# Antibody replacements at the interface with a DUF35 domain-containing protein

The target was a DUF35 domain-containing protein from Actinomycetaceae.

Target sequence: MATPVWVTGDIIAITYPGAPGGNGAHTPEVRIAVETTAGLLTLIFQGRRTIDCVRVGDRIRARIVPLRRRGVLVAYNPEYIVL

Starting Fv, with heavy (HC) and light (LC) chains each numbered sequentially: VH: EVQLVESGGGLIQPGGSLRLSCAASGLFFSYLSYSWVRQAPGKGLEWVSVISYSGKIHYADSVKGRFTISRDNSKNTLYLQMNSLRAEDTAVYYCARLDIVSASWGQGTLVTVSS VL: DIQMTQSPSSLSASVGDRVTITCQASQDIYRDLNWYQQKPGKAPKLLIYDATSLQTGVPSRFSGSGSGTDFTFTISSLQPEDIATYYCQQTWTPPLTFGQGTRLEIK

Predicted starting complex, target first:
């Protein structure tokens, strides 16, 4: 079982969900791409269409359980602090 | 896990140039950040350079303007071009992938800069 | 650049002793700090990440503590195989600087 850790990086992209109901109903997600010293980290916030007070270029610190999918660190609904 | 193998070290005169290579195993090289770290004989570790996922590059002040980091994602290979070499650049050069919960280091390649 | 000041530079201790090494960052780096062990002729080995988290397979006698600027690495009961040089490294922002190292010897 991996221990949660704090990871710091720079936000390089934010992807918002598309229009509702196009391909049937599904949970919206906001995805934040973070560049870290370990490579790309993707933060995925489920059940949201927007996320307040975050911009590309911001430095962010997130509490994650490290999980890699095809080489990319991925975290779902992590606790975070914008620096 | 990632295996890293450095090559290209050797003896070179001051003012010379040398290119180091680091071959990385594994499928997802392009998503990762890679670094060069060096260690002069009997001395501590010195961070040299990093190239990030997005291609952002940082150098230590001691090598800035003389060394160039690059990578070729199609060959899973990291490079360090070293120009205008000086005696104080003599060191074992490691390539490294410093993950959040792990670290992968190569075995190192020795660069000796001597008349 | 963030400077990492590590002390002491060398240390002699007996088997069974508690060993403490400190590392101070020139600015707040939260918990973004790693500890490494390096034996002669070998690449460094990660022991502690995120200031306090023990790497898989590392004996429980090793531990780390601290946050902000002041960090401590501890070996609770020194073993003969712990002869090495130990380094801290900040992982907050590039360049990812190392401490000067602490050479540990057994008396």
């Amino acid at each position: 079982m991996a221990t949660p850790v704090w990871v710091t990086g720079d936000i390089i992209a934010i992807t918002y969900p598309g229009a509702p109901g196009g391909n049937g109903a599904h949970t919206p997600e906001v995805r934040i791409a973070v560049e870290t010293t370990a490579g790309l980290l993707t933060l995925i916030f489920q059940g949201r269409r927007t996320i307040d007070c975050v911009r590309v270029g911001d430095r962010i610190r997130a509490r994650i359980v490290p999980l890699r999918r095809r080489g990319v660190l991925v975290a779902y609904n992590p606790e975070y602090i914008v620096l | 896990e990632v295996q890293l193998v450095e090559s290209g070290g050797g003896l070179i005169q001051p003012g010379g140039s040398l290119r180091l290579s680091c071959a990385a195993s594994g499928l997802f090289f392009s998503y990762l950040s890679y670094s060069w770290v060096r260690q002069a004989p009997g001395k501590g570790l010195e961070w040299v350079s990093v190239i990030s996922y997005s291609g952002k590059i940082h150098y230590a002040d001691s090598v800035k303007g003389r060394f160039t980091i690059s990578r070729d994602n199609s060959k899973n290979t990291l490079y360090l071009q070293m120009n205008s070499l000086r005696a104080e650049d003599t060191a074992v050069y490691y390539c490294a992938r410093l993950d959040i919960v792990s670290a992968s280091w190569g075995q190192g390649t020795l660069v000796t800069v001597s008349s | 650049d963030i400077q990492m000041t590590q002390s002491p530079s060398s240390l002699s201790a007996s088997v069974g002793d508690r060993v403490t090494i400190t590392c101070q960052a020139s600015q707040d780096i939260y918990r973004d700090l790693n500890w490494y062990q390096q034996k002669p002729g070998k690449a460094p080995k990660l022991l502690i990440y995120d200031a306090t988290s023990l790497q898989t397979g590392v004996p429980s006698r090793f531990s780390g503590s601290g946050s902000g600027t002041d960090f401590t690495f501890t070996i609770s009961s020194l073993q003969p195989e712990d002869i090495a040089t130990y380094y801290c490294q900040q992982t907050w922002t590039p360049p990812l600087t190392f401490g000067q190292g602490t050479r540990l010897e057994i008396k």

All structures and changes in binding described here were computed rather than measured.

## Polar contacts and the HC CDR3 loop

The first mutant combined HC S54D, HC D99W and LC R31F. HC Ser54 had hydrogen-bonded to target Glu35, HC Asp99 had formed a salt bridge with target Arg68, and LC Arg31 had lain near target Arg61. The combination was predicted to be strongly deleterious and was discarded. No reliable binding pose emerged, although repulsion between the new aspartate and Glu35 was one possible cause.

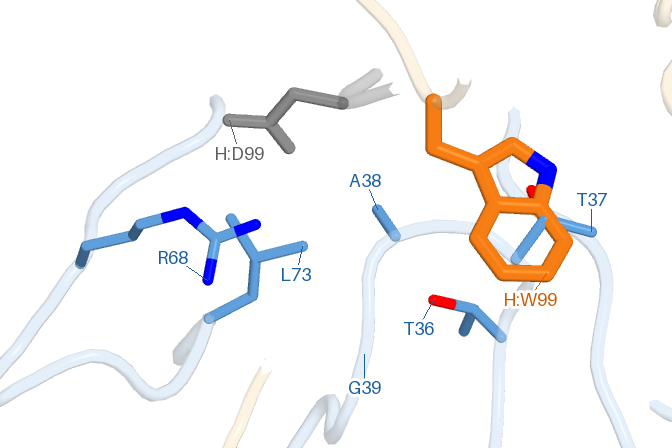
HC D99W overlaid on the earlier pose, with the old side chain gray, the new one orange, and target residues, including Ala38, Arg68 and Leu73, blue. Throughout, dashed lines are the polar contacts of just the one model drawn; some don't hold up in repeat predictions, and the text doesn't count them.

HC I100N and LC L96I came next. HC Ile100 had rested against target Val5, Val7, Ala38 and Leu73, and LC Leu96 against target Thr37. Predicted to be deleterious, the pair was dropped. The asparagine hydrogen-bonded to the target Trp6 backbone but kept only Val5 of the former partners, LC Ile96 merely grazed Thr37, and the HC Asp99 salt bridge disappeared. A polar amide probably suited this hydrophobic patch poorly.

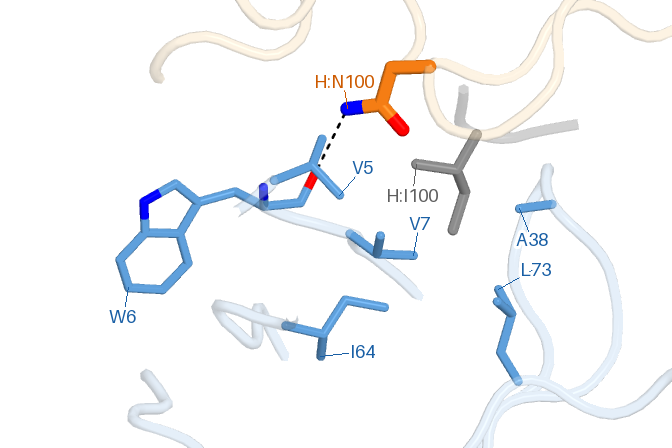
HC I100N with target Val5, Trp6, Val7, Ala38 and Leu73.

HC S52L replaced a serine hydrogen-bonded to target Glu35, while LC W92D replaced a tryptophan lying against target Thr8 and Leu83. This mutant was predicted to be beneficial and became the best design so far. The leucine packed against target Glu35 and Thr37, and the aspartate added a salt bridge to an existing backbone hydrogen bond with target Arg59. These gains may have outweighed the loss of the salt bridge between LC Asp32 and target Arg61.

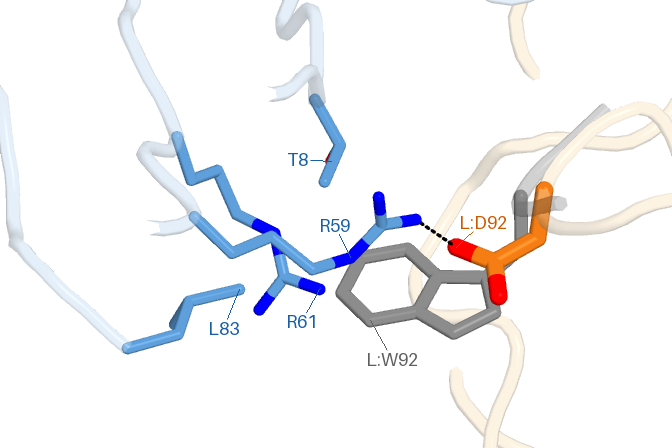
LC W92D with target Thr8, Arg59, Arg61 and Leu83.

## HC CDR1 and the target's Thr37 loop

HC S33D, LC R31S and LC D50R were tried together. HC Ser33 had hydrogen-bonded to the backbone of target Thr37 and Gly39, LC Arg31 had touched target Trp6, and LC Asp50 had engaged target Val5 and the Trp6 backbone. The predicted effect was strongly deleterious, and none was kept. The complex could not be modelled with confidence, leaving no contacts to explain the result.

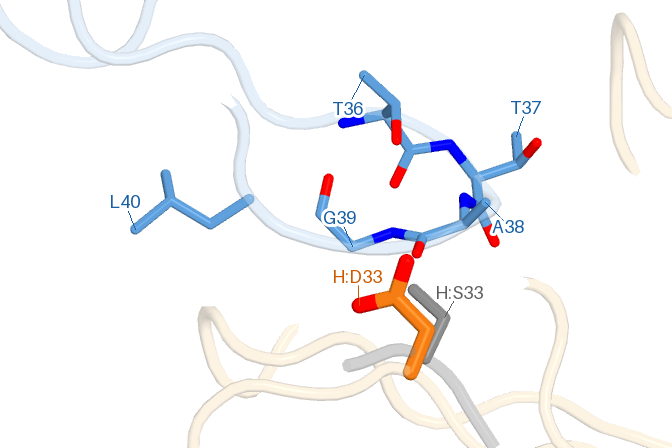
HC S33D overlaid on the earlier pose, beside target Thr36 to Leu40.

HC Y31S removed a ring that lay against target Gly71 and Val72, and HC D99E lengthened the acid paired with target Arg68. Together they were predicted to be neutral and were not adopted. The serine retained a backbone hydrogen bond to target Leu40 and bonded to the Gly71 backbone, perhaps offsetting the lost packing. The glutamate preserved the salt bridge.

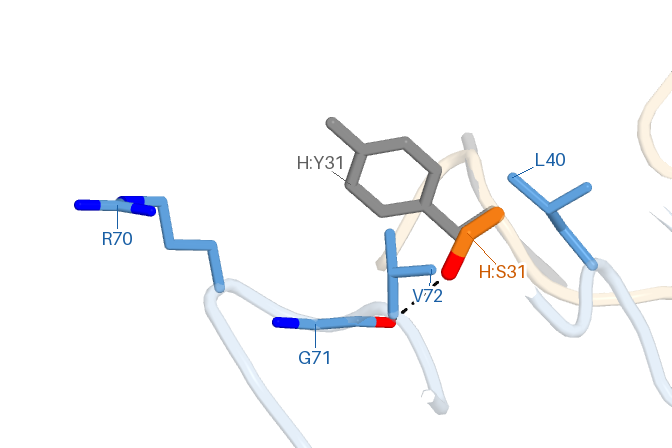
HC Y31S with target Leu40, Arg70, Gly71 and Val72.

Another mutant carried HC S33Y, LC D32S and LC D92K, whose original residues had bonded to the target's Thr37 loop, Thr8 and Arg59, respectively. It was predicted to be strongly deleterious and was set aside. The tyrosine spread across target Thr36 to Leu40, but HC Tyr31 lost its backbone bond to Leu40, and both LC positions lost their polar contacts. Crowding at the loop and a positive charge near Arg59 were plausible causes.

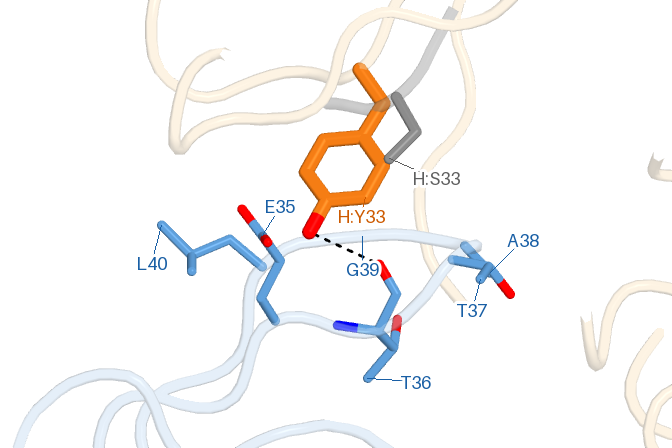
HC S33Y with target Glu35 to Leu40.

## HC CDR1 and CDR2 near target Glu35 and Leu40

HC S54Y was paired with LC T91L. The serine had hydrogen-bonded to target Glu35 through side chain and backbone, and the threonine's backbone to target Thr37. A strongly deleterious prediction ruled the pair out. Both backbone bonds survived and the tyrosine reached target Ile12, but the side-chain bond to Glu35 was gone, suggesting that a small hydroxyl donor suited this carboxylate better.

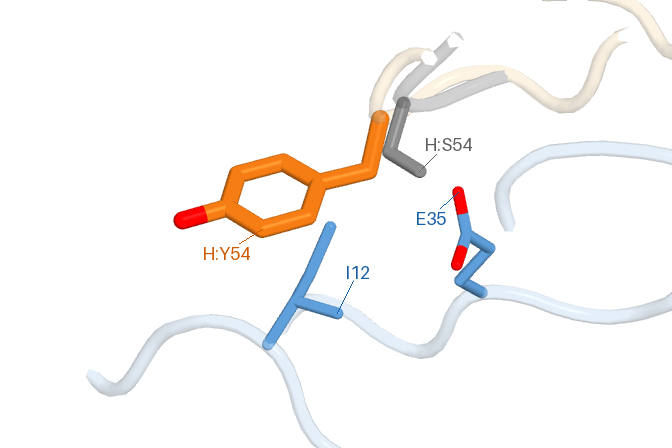
HC S54Y with target Ile12 and Glu35.

HC K56R and the framework replacement LC Y49R altered residues in marginal contact with target Glu35 and Val5, respectively. They were predicted to be deleterious and were not retained. HC Arg56 formed a salt bridge with target Asp10, but LC Arg49 only brushed target Val5 and Val7. LC Arg31 and LC Asp50 lost packing against target Trp6 and Val5, possibly because the new charge disturbed this nonpolar edge.

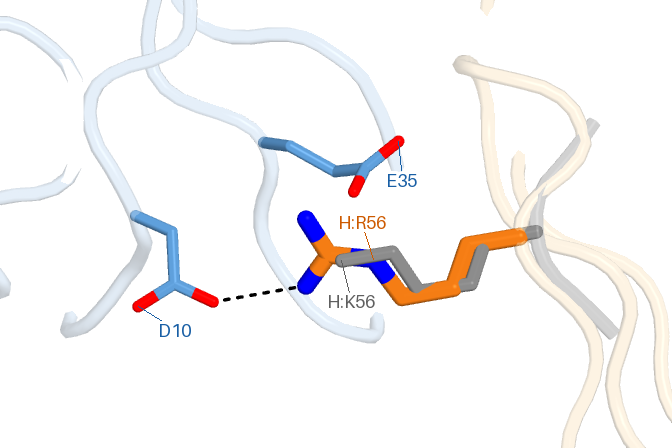
HC K56R with target Asp10 and Glu35.

HC Y31F removed the hydroxyl from the ring against target Gly71 and Val72, and LC T93V changed a residue that scarcely reached target Arg59. The prediction was neutral, so the best design so far stood. Contacts were unchanged, suggesting that neither hydroxyl contributed much.

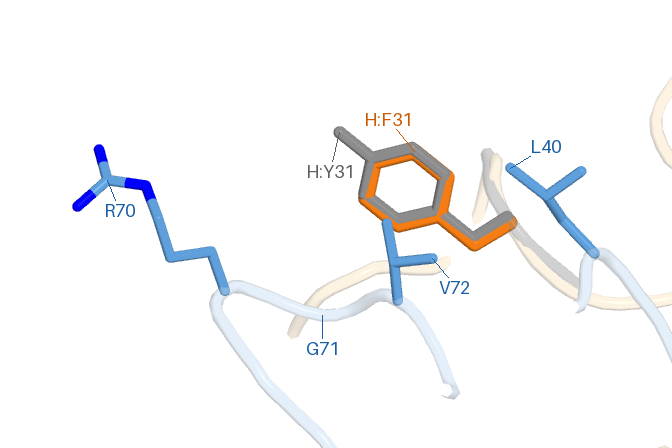
HC Y31F with target Leu40, Gly71 and Val72.

HC Y53T and LC L96F followed. The tyrosine had covered target Ile12 and Leu40, and the leucine had met target Thr37. This mutant was predicted to be strongly deleterious and was discarded. The threonine bonded to target Glu35 and touched Gly39, while the phenylalanine stayed on Thr37. The likely costs were the uncovered hydrophobic patch and the loss of HC Ser33's contacts with the Thr37 loop.

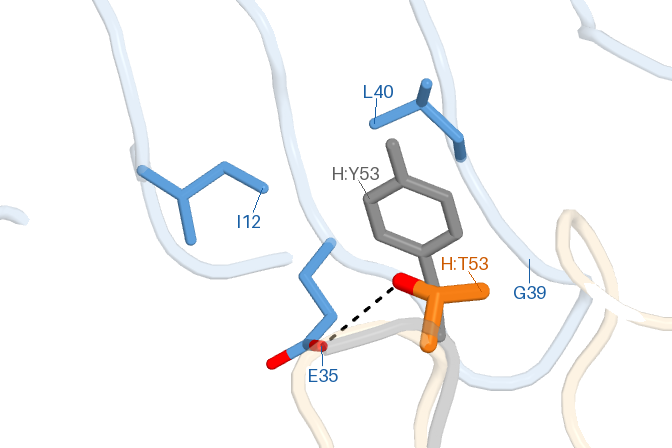
HC Y53T with target Ile12, Glu35, Gly39 and Leu40.

HC L52I reshaped the side chain against target Glu35 and Thr37, and LC T91I replaced a residue whose backbone bonded to Thr37. The pair was predicted to be deleterious and went no further. The backbone bond persisted, but HC Ile52 no longer packed against Thr37, perhaps because isoleucine branches closer to the main chain.

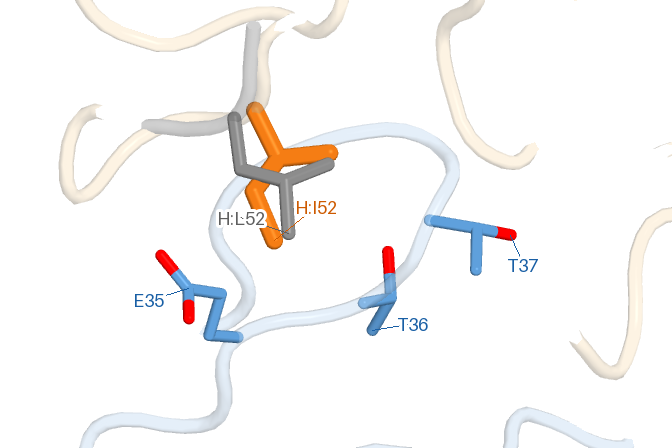
HC L52I with target Glu35, Thr36 and Thr37.

The next mutant joined HC L32N, HC S33A and LC Y30F. HC Leu32 had grazed target Ala38, Gly39 and Arg68, HC Ser33 had bonded to the target's Thr37 loop, and LC Tyr30 had lain against target Trp6 and Arg61. The set was predicted to be beneficial and was carried forward. The asparagine made little contact, the alanine packed against Ala38 without the serine's hydrogen bonds, and the phenylalanine kept both partners. New packing of HC Ile100 against Ala38 and LC Asp50 against Trp6 suggested a closer overall fit.

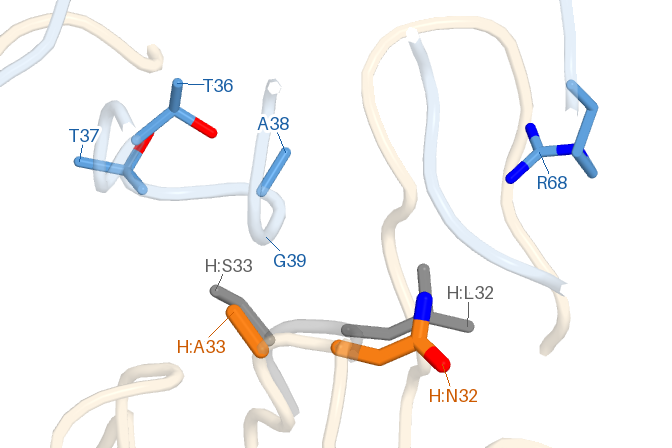
HC S33A and HC L32N with target Thr36 to Gly39 and Arg68.

## Around target Ala38 and the arginines

HC L98W enlarged a residue touching target Ala38, while LC F30K removed the ring against target Trp6 and Arg61. Their joint effect was predicted to be neutral, and neither was kept. The tryptophan still met Ala38, whereas the lysine retained only Arg61. A restored salt bridge between LC Asp32 and Arg61 may have balanced the lost packing.

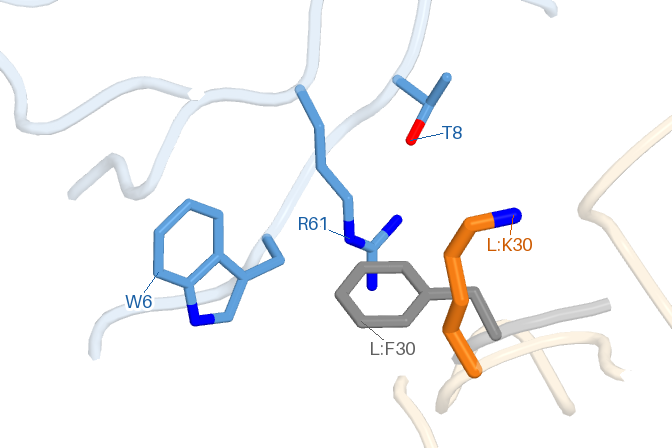
LC F30K with target Trp6, Thr8 and Arg61.

HC D99Y replaced the aspartate bonded to target Arg68 and the Ala38 backbone, and LC D32G the one bonded to target Thr8. This mutant was predicted to be neutral and was not adopted. Those bonds vanished and the glycine made no stable contact, but the tyrosine lay against target Arg68 and Leu73. Aromatic packing apparently could compensate for the charge pair.

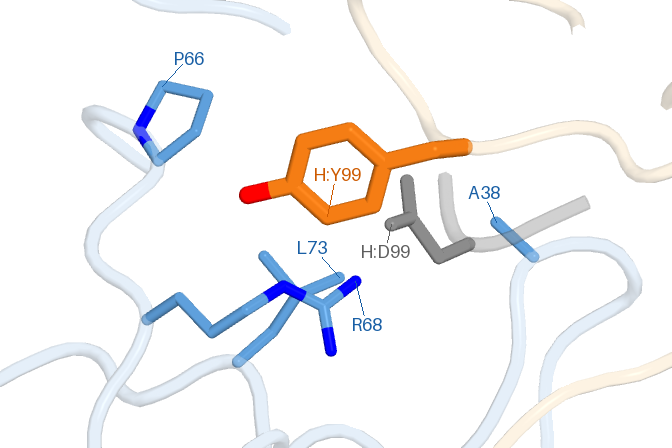
HC D99Y with target Ala38, Pro66, Arg68 and Leu73.

HC L52N and LC D92N changed the leucine against target Glu35 and Thr37 and the aspartate paired with target Arg59. The prediction was deleterious, leaving the best design so far unchanged. HC Asn52 lost Thr37, and LC Asn92 offered Arg59 a hydrogen bond in place of the salt bridge. Either loss could have contributed.

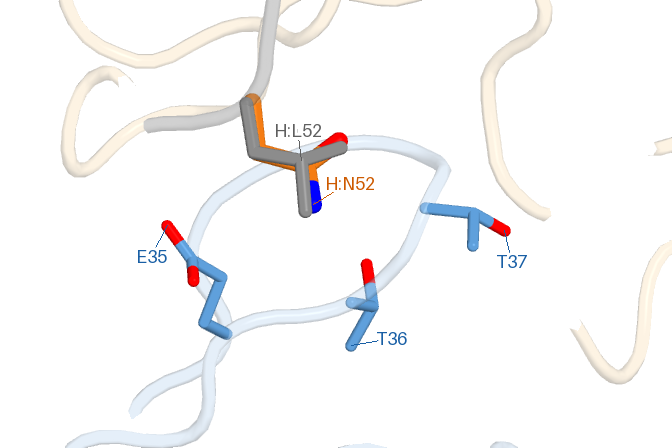
HC L52N with target Glu35, Thr36 and Thr37.

HC L98G removed the side chain resting on target Ala38, and LC S53T enlarged one that hardly reached target Val5. Predicted to be beneficial, both were retained. The glycine made only faint contact, but HC Asp99 gained packing and a backbone hydrogen bond with target Arg68, and HC Ile100 reached target Gly39. The threonine packed against Val5. Glycine may have let HC CDR3 settle closer, while the added methyl group plausibly suited the valine.

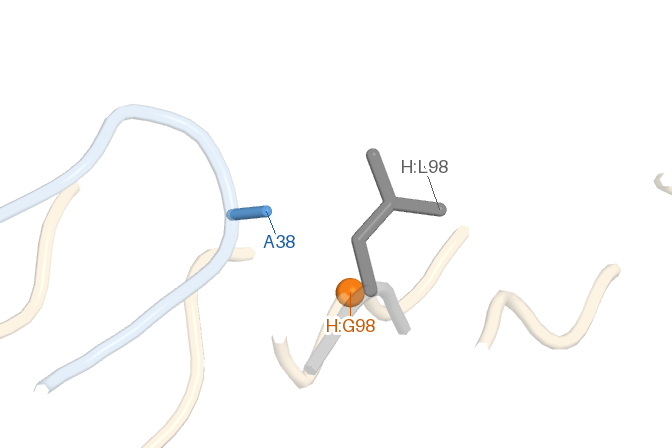
HC L98G with target Ala38.

HC Y53L, HC D99N and LC T91V were then combined. The tyrosine had covered target Ile12 and Leu40, the aspartate had paired with target Arg68, and the threonine's backbone had bonded to target Thr37. The mutant was predicted to be deleterious and was dropped. Backbone bonds held, but the leucine missed Ile12 and the asparagine lacked the salt bridge. Both losses may have mattered, since asparagine had no ring to offer Arg68 instead.

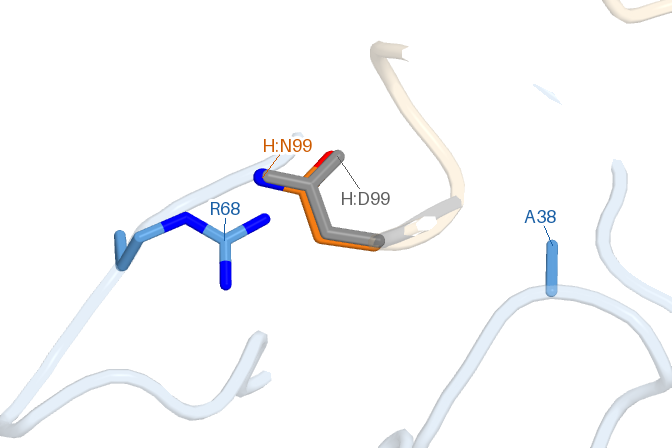
HC D99N with target Ala38 and Arg68.

## The interface as a whole

The overall best design carried HC L32N, S33A, S52L and L98G with LC Y30F, S53T and W92D. Together these were predicted to be strongly beneficial relative to the start, and the interface was modelled with confidence.

Final sequence: VH: EVQLVESGGGLIQPGGSLRLSCAASGLFFSYNAYSWVRQAPGKGLEWVSVILYSGKIHYADSVKGRFTISRDNSKNTLYLQMNSLRAEDTAVYYCARGDIVSASWGQGTLVTVSS VL: DIQMTQSPSSLSASVGDRVTITCQASQDIFRDLNWYQQKPGKAPKLLIYDATTLQTGVPSRFSGSGSGTDFTFTISSLQPEDIATYYCQQTDTPPLTFGQGTRLEIK

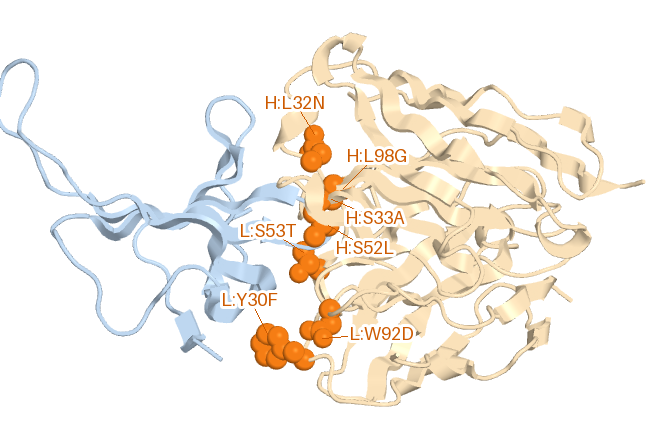
The final complex, with the target pale blue, the antibody pale orange and side chains differing from the start as orange spheres.

Because no replacement was tested alone, preferences at single positions remained inferences. The predictions favored hydrophobic HC Ile100 against target Val7, Ala38, Leu41 and Leu73, aromatic HC Tyr53 over target Ile12 and Leu40, and HC Leu52 reaching target Thr37. They favored a small residue at HC 33 beside the Thr37 loop, and glycine at HC 98, although bulk was tolerated at the latter. The preferred polar partners were HC Ser54 for target Glu35, LC Asp92 for target Arg59, and an acid or tyrosine at HC 99 for target Arg68. LC Phe30 and LC Thr53 suited the edge formed by target Trp6 and Val5, while HC 31 accepted serine or phenylalanine with its backbone bond intact.

The predictions argued against acidic or bulky residues at HC 33 and 54, smaller ones at HC 53, asparagine at HC 100, positive charge at LC 49, 50 and 92, and aliphatic substitutes for LC Thr91.